An arginine that projects from a helix, next to a tryptophan, marks one edge of this site on a TetR/AcrR family transcriptional regulator from an unclassified Streptomyces. The binder is a 67-residue helical miniprotein. Its structures, and every gain, loss or tie described here, are computed estimates and not measurements.

Target sequence: MPTARESLLDAAHEAVSTRPWTGVRMVELAASAGVSRQTLYNEFGNKDGLGRALVHHRVEGFLRGAAAVAAQAVRGGADPPTGLAVAAGWMLRTIGGEPIVRCALTGCWTGRMPPAARGEPGTPQELADELLRRLVAALAADAARAELLHLACDAGLRLALSYVVVPVPGAEDEACTRIHDVTRALL

Starting binder: MRRPKKEITEENIEAARQWVREAAAAGGGSSSEEEVEEALKDIELFLRLSGYSAEEIREIIEEVLSS

Structure prediction before any mutation:
């Protein structure tokens, strides 16, 4: 069951998917989320606070989601190059509905999204490094494998991020196969 | 370069069932179906990268969902 906070963040995410952030009103979000205006102000303070929370929420969810898919793939029997490619497939399917995450990964913030706060959500490099860290943690059987796996996953992830930034519509399976093959070749 | 096709084992089928169960549990309520659909896409890609044909993948997923 979603909390009031989660419901408000979901409503805000839906709103920025259809109209610019400047056109989103707090009272309309509260109504959409089925919560009182006071609850909204208690959770976030003001529109700037809500915007910052929304950015954090979407970026964290993307990082967590990618790592969770990689971990699940490994539990399902995938080796690390396969697990990375499956997580990349999830990222490619997911990014189309995540305009905020796209802005965070590219550093190209438009006037249609909540303004990025200084130091949040981090630079694209910092986010890519954190994503790599989480993916290696999900894919590595132990620390002894970490050094070589880290190098291979870095290359594979950078290739995956290139497809996030410069999409290949209709060729996503080919992209995932390439990510898999590049990662395996470095092991 | 594609890896050779792996053998379908009971262990691999059970691992995929667990994957679906975990996705269903994570979703809760109506969002459970959405989480399962995403997990099935992940499983499908996993099987494809493991060398299975589209027909074989369909058969495996049917077996996973039948339990």
């Amino acid at each position: 069951m979603p909390t009031a906070r989660e419901s408000l963040l979901d409503a805000a995410h839906e709103a920025v998917s259809t109209r610019p952030w400047t056109g989103v009103r707090m009272v309309e979000l509260a109504a959409s989320a089925g919560v009182s205006r006071q609850t909204l102000y208690n959770e976030f303070g003001n529109k700037d606070g809500l915007g910052r929370a929304l950015v954090h929420h979407r970026v964290e969810g993307f990082l967590r989601g990618a790592a969770a898919v990689a971990a699940q793939a490994v539990r399902g029997g995938a080796d690390p190059p396969t697990g990375l490619a499956v997580a990349a497939g999830w990222m490619l399917r997911t990014i189309g509905g995540e305009p905020i995450v796209r802005c965070a990964l590219t550093g190209c913030w438009t006037g249609r999204m909540p303004p990025a706060a200084r130091g949040e959500p981090g630079t694209p490099q910092e986010l890519a490094d954190e994503l790599l860290r989480r993916l290696v943690a999900a894919l590595a059987a132990d620390a002894a494998r970490a050094e070589l796996l880290h190098l291979a996953c870095d290359a594979g992830l950078r290739l995956a991020l290139s497809y996030v930034v410069v999409p290949v519509p209709g060729a996503e399976d080919e992209a995932c196969t390439r990510i898999h093959d590049v990662t395996r070749a470095l092991l | 370069m594609r890896r050779p096709k792996k053998e379908i084992t009971e262990e691999n089928i059970e691992a995929a069932r667990q994957w679906v169960r975990e996705a269903a549990a994570a979703g809760g309520g109506s969002s459970s179906e959405e989480e399962v659909e995403e997990a099935l896409k992940d499983i499908e890609l996993f099987l494809r990268l493991s060398g299975y044909s589209a027909e074989e993948i369909r058969e495996i997923i049917e077996e996973v969902l039948s339990s």

Residues cited with numbers above 67 belong to the target, and the rest to the binder. The binder's second helix runs from that arginine, R93, across V86 and T82 toward H180, while its first helix lies against Q72, A73 and G76. Each variant is compared with the parent sequence, meaning the best design so far.

K41E+L49A alters two residues of the second helix: K41 rests against the like-charged R93, and L49 packs against T82 and H180. By the model, this variant is much less likely to bind, and it has no reliable placement on the target. Glutamate should complement R93, so the nonpolar surface lost at 49 is the more plausible cause, though the mutations are not separated.

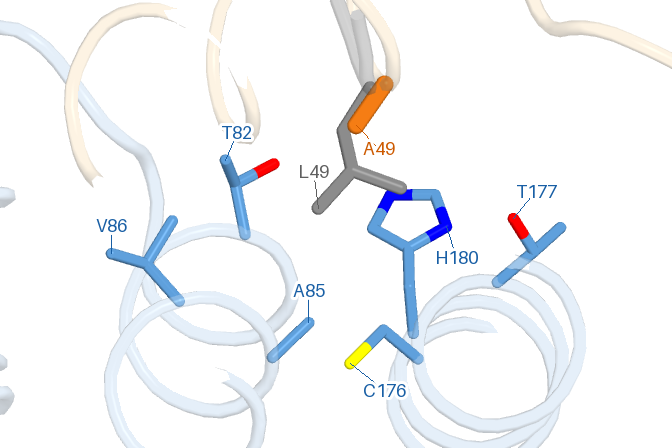
L49A overlaid on the parent's pose near target T82 and H180, with the old side chain gray, the new one orange and target residues blue. In every panel, a dashed line is a polar contact in that particular model; a bond that most other predictions lack is treated as absent in the text.

D42F replaces an aspartate that touches V69 and V86 and forms a salt bridge with R93. The predicted likelihood of binding falls sharply. No dependable complex emerges, perhaps because the ring is too bulky for this spot and offers R93 no hydrogen bond acceptor.

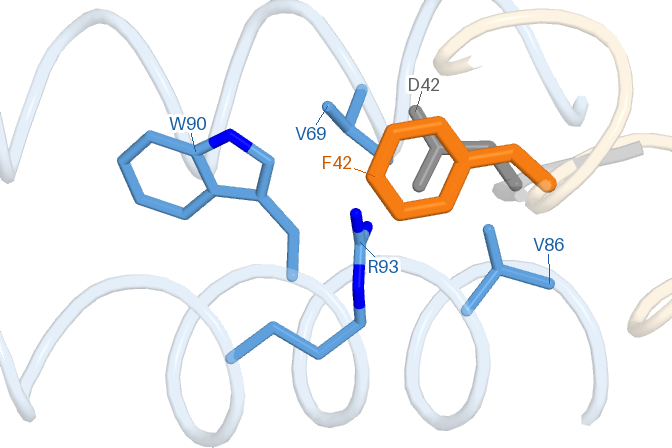
D42F among target V69, V86, W90 and R93.

K41N+D42A+L49F changes both of these neighbors of R93 together with the leucine on T82 and H180. The model finds binding far less likely. N41 stays against R93, A42 only grazes V86 and R93, and F49 extends to A85, C176 and T177, while F46 loses G76. The broader contact at 49 may fail to offset the missing polar partner at 42, or the ring may itself displace the helix.

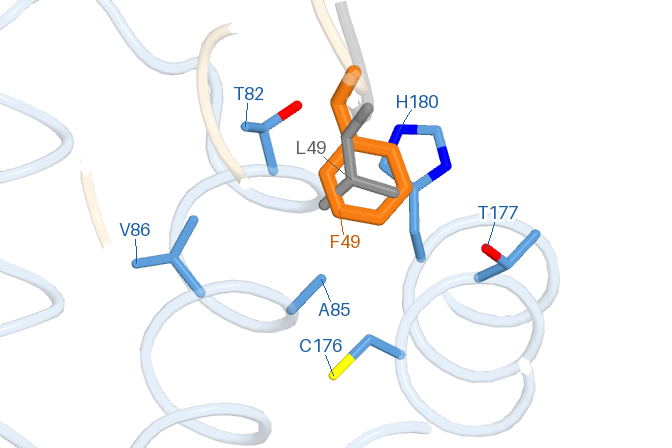
L49F near target T82, A85, C176, T177 and H180.

In Q18Y+R48E, the first-helix glutamine has no lasting target contact, and the arginine forms a salt bridge with D173. This pair is much less likely to bind, by the model, and yields no trustworthy pose. Repulsion between E48 and D173 is a reasonable explanation, although Y18 could contribute.

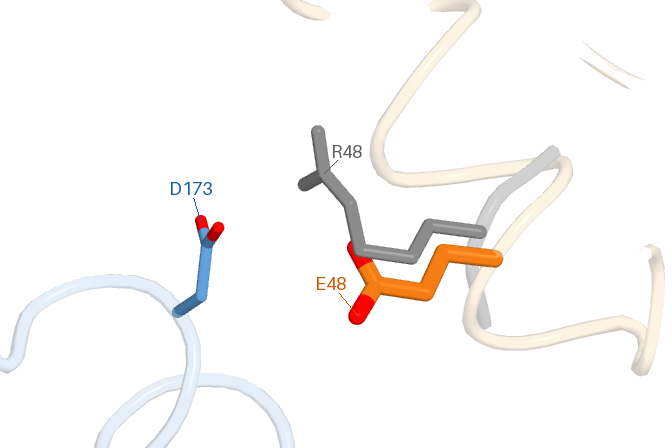
R48E and target D173.

W19Y+F46Q exchanges two aromatics: W19 lies on Q72 and A73, and F46 covers T82 and the turn from G76 to A78. The model rates the variant more likely to bind, and it becomes the parent sequence. Y19 keeps Q72, while Q46 hydrogen bonds to the backbone of A73 and G76 and packs against A73, A78 and T82. Binder K6, N12 and A15 gain contacts along the same stretch, and E22 loses its salt bridge with R75. An amide probably suits the free carbonyls at this helix end, but either mutation may account for the gain.

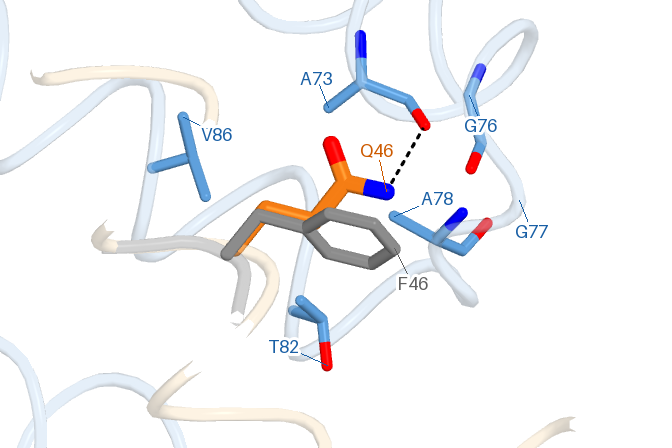
F46Q near target A73, G76, G77, A78 and T82.

R2D reverses a charge in the N-terminal loop, at a residue with no persistent target contact. The computed likelihood of binding is essentially unchanged. D2 also stays clear of the target, and the parent sequence is retained.

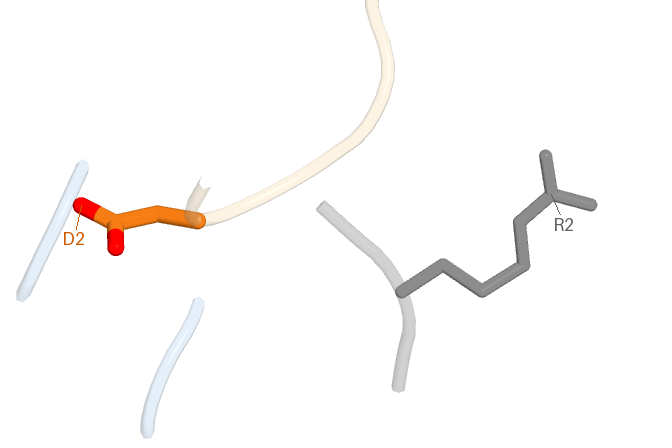
R2D with the earlier binder overlaid on the new pose and no target residue close enough to draw.

N12D+Y19F falls in the first helix, where N12 hydrogen bonds to the R75 backbone and touches G76, and Y19 rests on Q72. Binding becomes far less likely in the model. F19 still meets Q72, but D12 disengages, and K6 and A15 lose their backbone hydrogen bonds. Aspartate cannot donate to a carbonyl as asparagine does, which may loosen this edge, though the missing tyrosine hydroxyl could also matter.

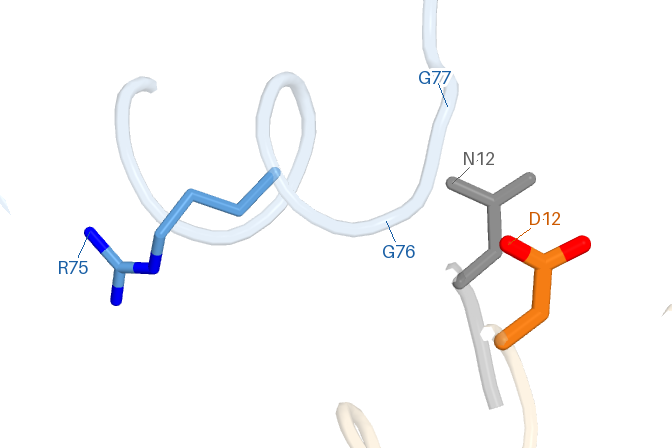
N12D near target R75, G76 and G77.

E38D+D42R+L49Q modifies both acids that pair with R93, one of which also touches V86, and the leucine now against T82, T177 and H180. By the model, the result is much less likely to bind, with no credible pose. A shorter reach at 38, a positive charge facing R93 and a polar group at 49 are all possible causes.

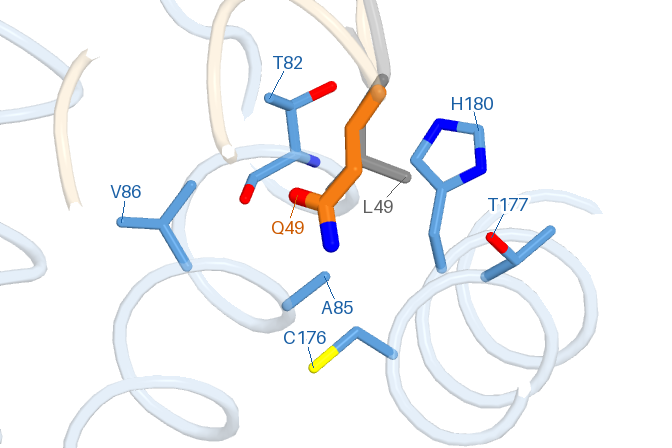
L49Q overlaid on the parent's pose near target T82, T177 and H180.

M1L+L45A+Q46E involves the free N-terminal methionine, the leucine on V86 and C176, and the glutamine bonded to the A73 and G76 backbone. The modelled chance of binding drops steeply, and the binder's position is unresolved. Alanine presumably leaves a gap over V86, and glutamate lacks the amide's donor hydrogens, but their shares of the loss are unknown.

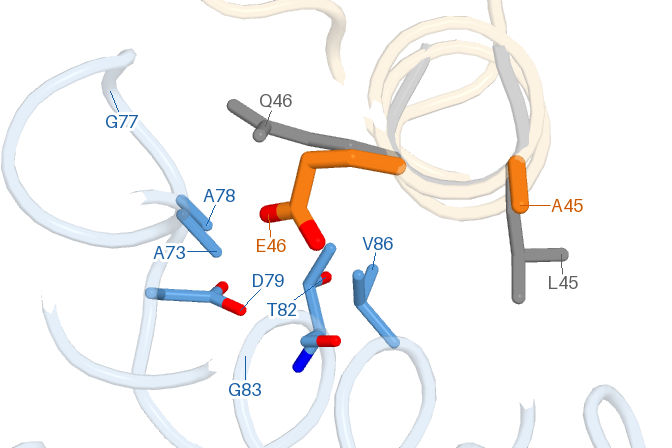
L45A and Q46E overlaid on the parent's pose near target A73, A78, T82 and V86.

E62R switches a charge on the third helix, away from any steady contact. The model considers it about as likely to bind as the parent sequence, which stands. R62 likewise finds no partner on the target.

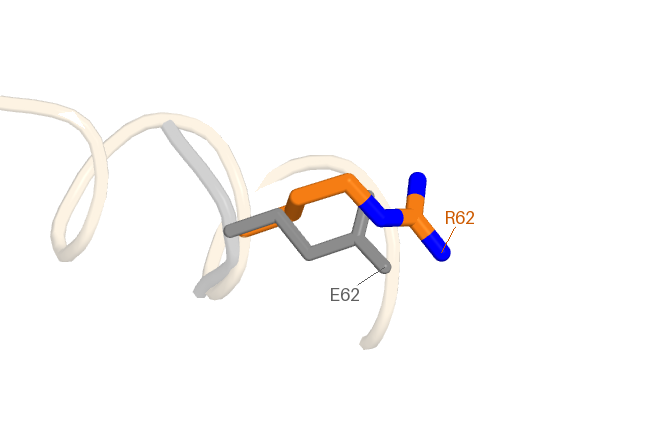
E62R, with no target residue near enough to be drawn.

L49D alone replaces the leucine on T82, T177 and H180. It makes binding much less likely, by the model, and leaves no reliable complex. This isolates position 49 and suggests that its largely nonpolar surroundings accommodate a short, charged side chain poorly.

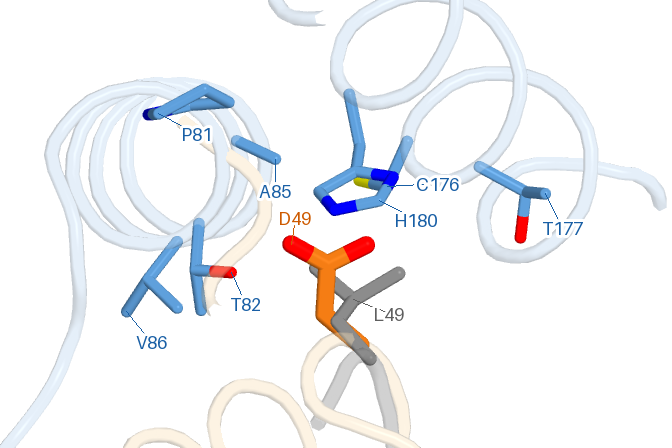
L49D overlaid on the parent's pose near target T82, A85, V86, C176, T177 and H180.

D42S shortens the aspartate that touches V86 and pairs with R93. This variant is predicted to be more likely to bind and is carried forward. S42 hydrogen bonds to R93, K41's charge is no longer close to that arginine, and E22 gains a hydrogen bond to Q72 as A15 loses one. Given the result with phenylalanine, a small polar residue seems to fit best, perhaps because it engages R93 without burying a charge beside V86.

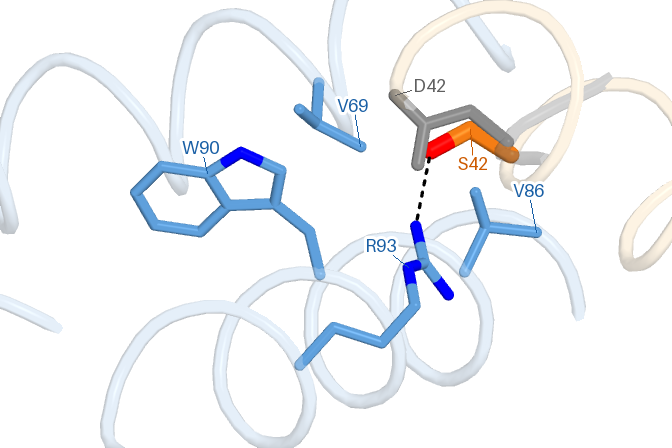
D42S among target V69, V86, W90 and R93.

In A16F+E44K+S50E, neither A16 nor E44 has a steady target contact, and S50 only brushes T82. The likelihood of binding rises, by the model, and all three mutations enter the parent sequence. F16 packs against G76, K44 remains free, and E50 lightly touches G77, A78 and T82. A ring lying over exposed glycine is a plausible benefit, but no variant tests it alone.

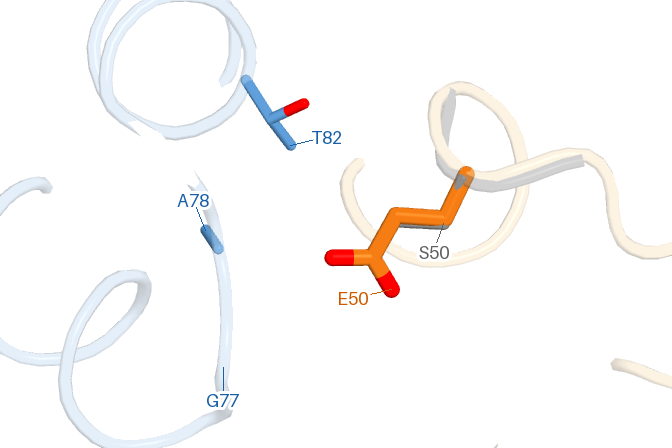
S50E near target G77, A78 and T82.

R3Y+E22L removes a loop arginine that lies against the like-charged R184 and a glutamate that hydrogen bonds to Q72. The model sees little difference in the likelihood of binding, so neither is kept. Y3 packs against H180 and D181 and hydrogen bonds to D181, whereas L22 scarcely reaches Q72. The effects may cancel, or both may be minor.

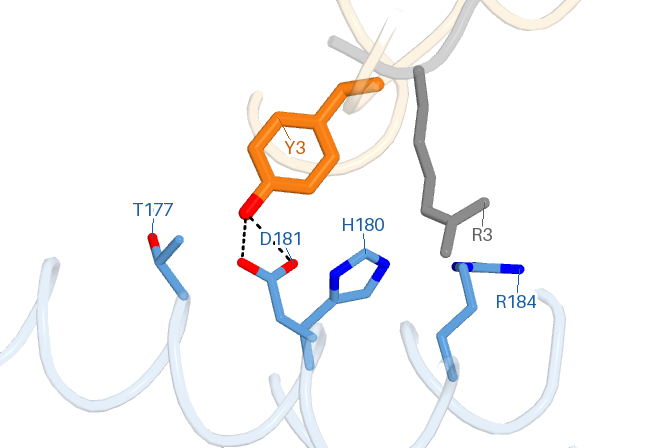
R3Y near target T177, H180, D181 and R184.

E22K reverses the charge of that same partner of Q72. Binding is about equally likely in the model, and E22 stays. K22 gives up the hydrogen bond and approaches the positive R75, so the tolerance suggests a peripheral, solvent-exposed position.

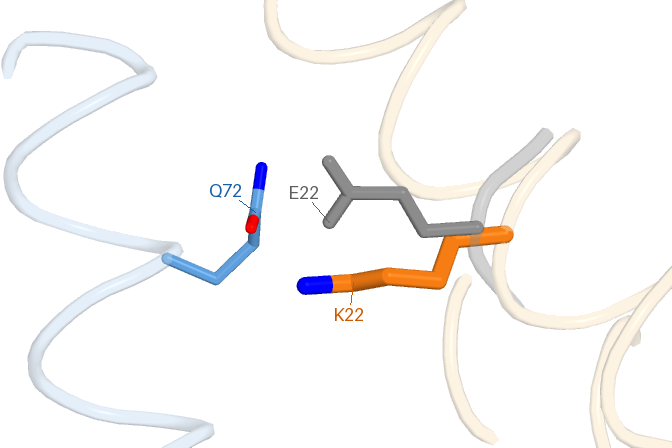
E22K and target Q72.

R3E+F16D+L45V alters the arginine beside R184, the ring on G76 and the leucine on V86 and C176. The variant is far less likely to bind, by the model, and cannot be placed with confidence. Although E3 should complement R184, D16 puts a charge near the backbone turn and V45 has less reach and lower helix propensity than leucine. Either could be responsible.

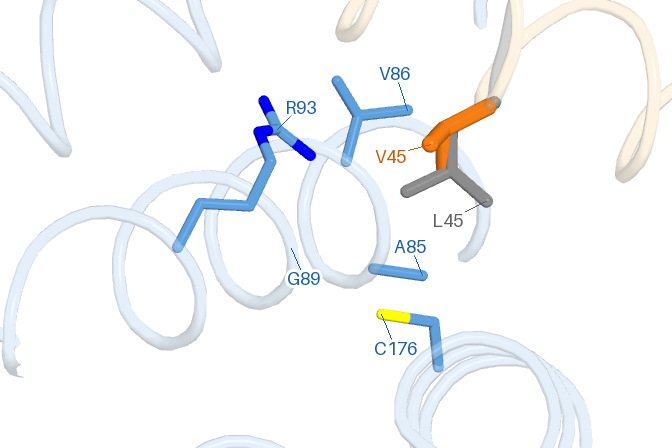
L45V overlaid on the parent's pose near target A85, V86, G89, R93 and C176.

E38Q neutralizes the glutamate that packs against W90 and forms a salt bridge with R93. The predicted likelihood of binding holds steady, and the parent sequence is kept. Q38 makes side-chain and backbone hydrogen bonds with R93, which apparently substitute for the charge pair.

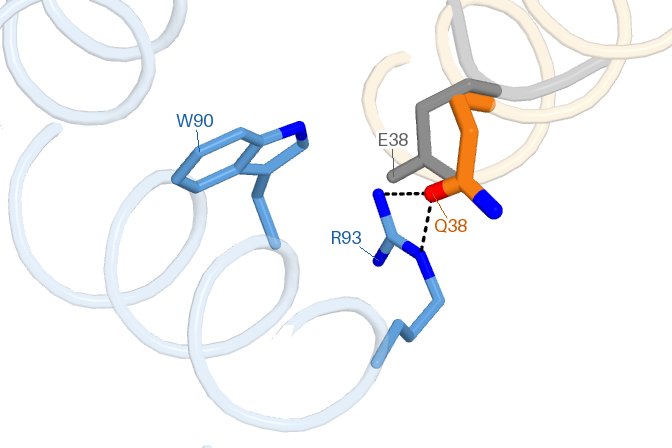
E38Q beside target W90 and R93.

R48H replaces an arginine that lies against D173 and hydrogen bonds to its backbone and to T177. By the model, binding is neither clearly more nor less likely, and R48 is retained. H48 makes only slight contact with T177. Those bonds thus appear dispensable, and the earlier loss with Q18Y+R48E may reflect an added acid more than a missing arginine.

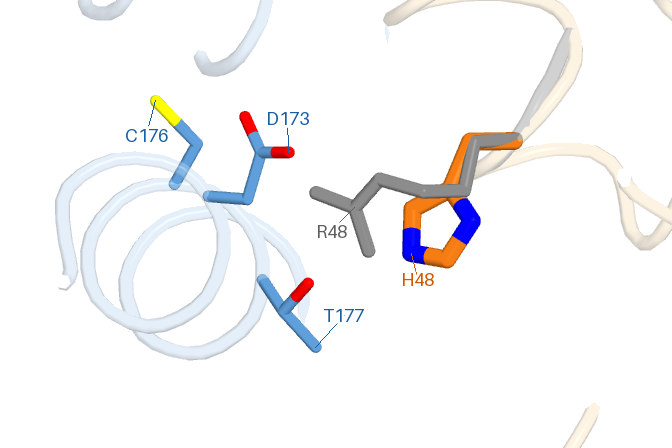
R48H near target D173, C176 and T177.

The best design overall carries A16F+W19Y+D42S+E44K+F46Q+S50E. The model places it confidently on the target and finds it far more likely to bind than the starting binder.

Final binder: MRRPKKEITEENIEAFRQYVREAAAAGGGSSSEEEVEEALKSIKLQLRLEGYSAEEIREIIEEVLSS

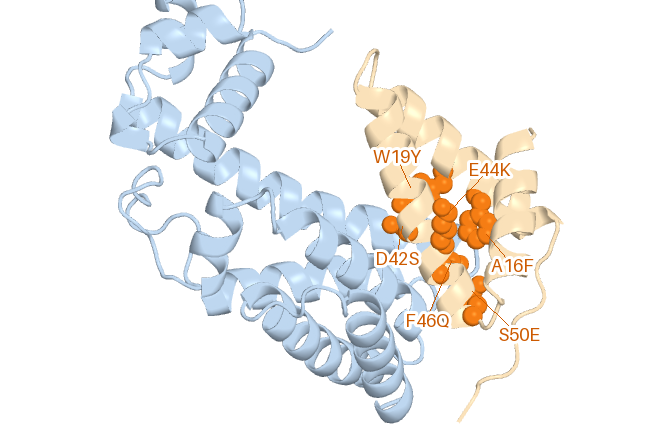
The whole final complex, with the target pale blue, the binder pale orange and side chains that differ from the start as orange spheres.

The predictions favor a nonpolar center flanked by hydrogen bonds. Leucines at binder positions 45 and 49 cover the target's V86, C176, T82 and H180, and every variant that replaces either fares much worse, although only L49D is tested alone. Along the target's backbone from A73 to G77, the preferred design supplies donors from Q46, N12 and K6 and lays an aromatic from position 16 over G76, with that evidence coming from combined mutations. Target R93 is best served by a small polar residue at 42 and either glutamate or glutamine at 38, so a salt bridge appears optional. The features to avoid are bulk at 42, charge at 49 and, less certainly, shortened side chains at 45 or 49 and acids at 12, 16, 46 or 48. Binder positions 2, 22 and 62 tolerate charge reversal with little predicted effect.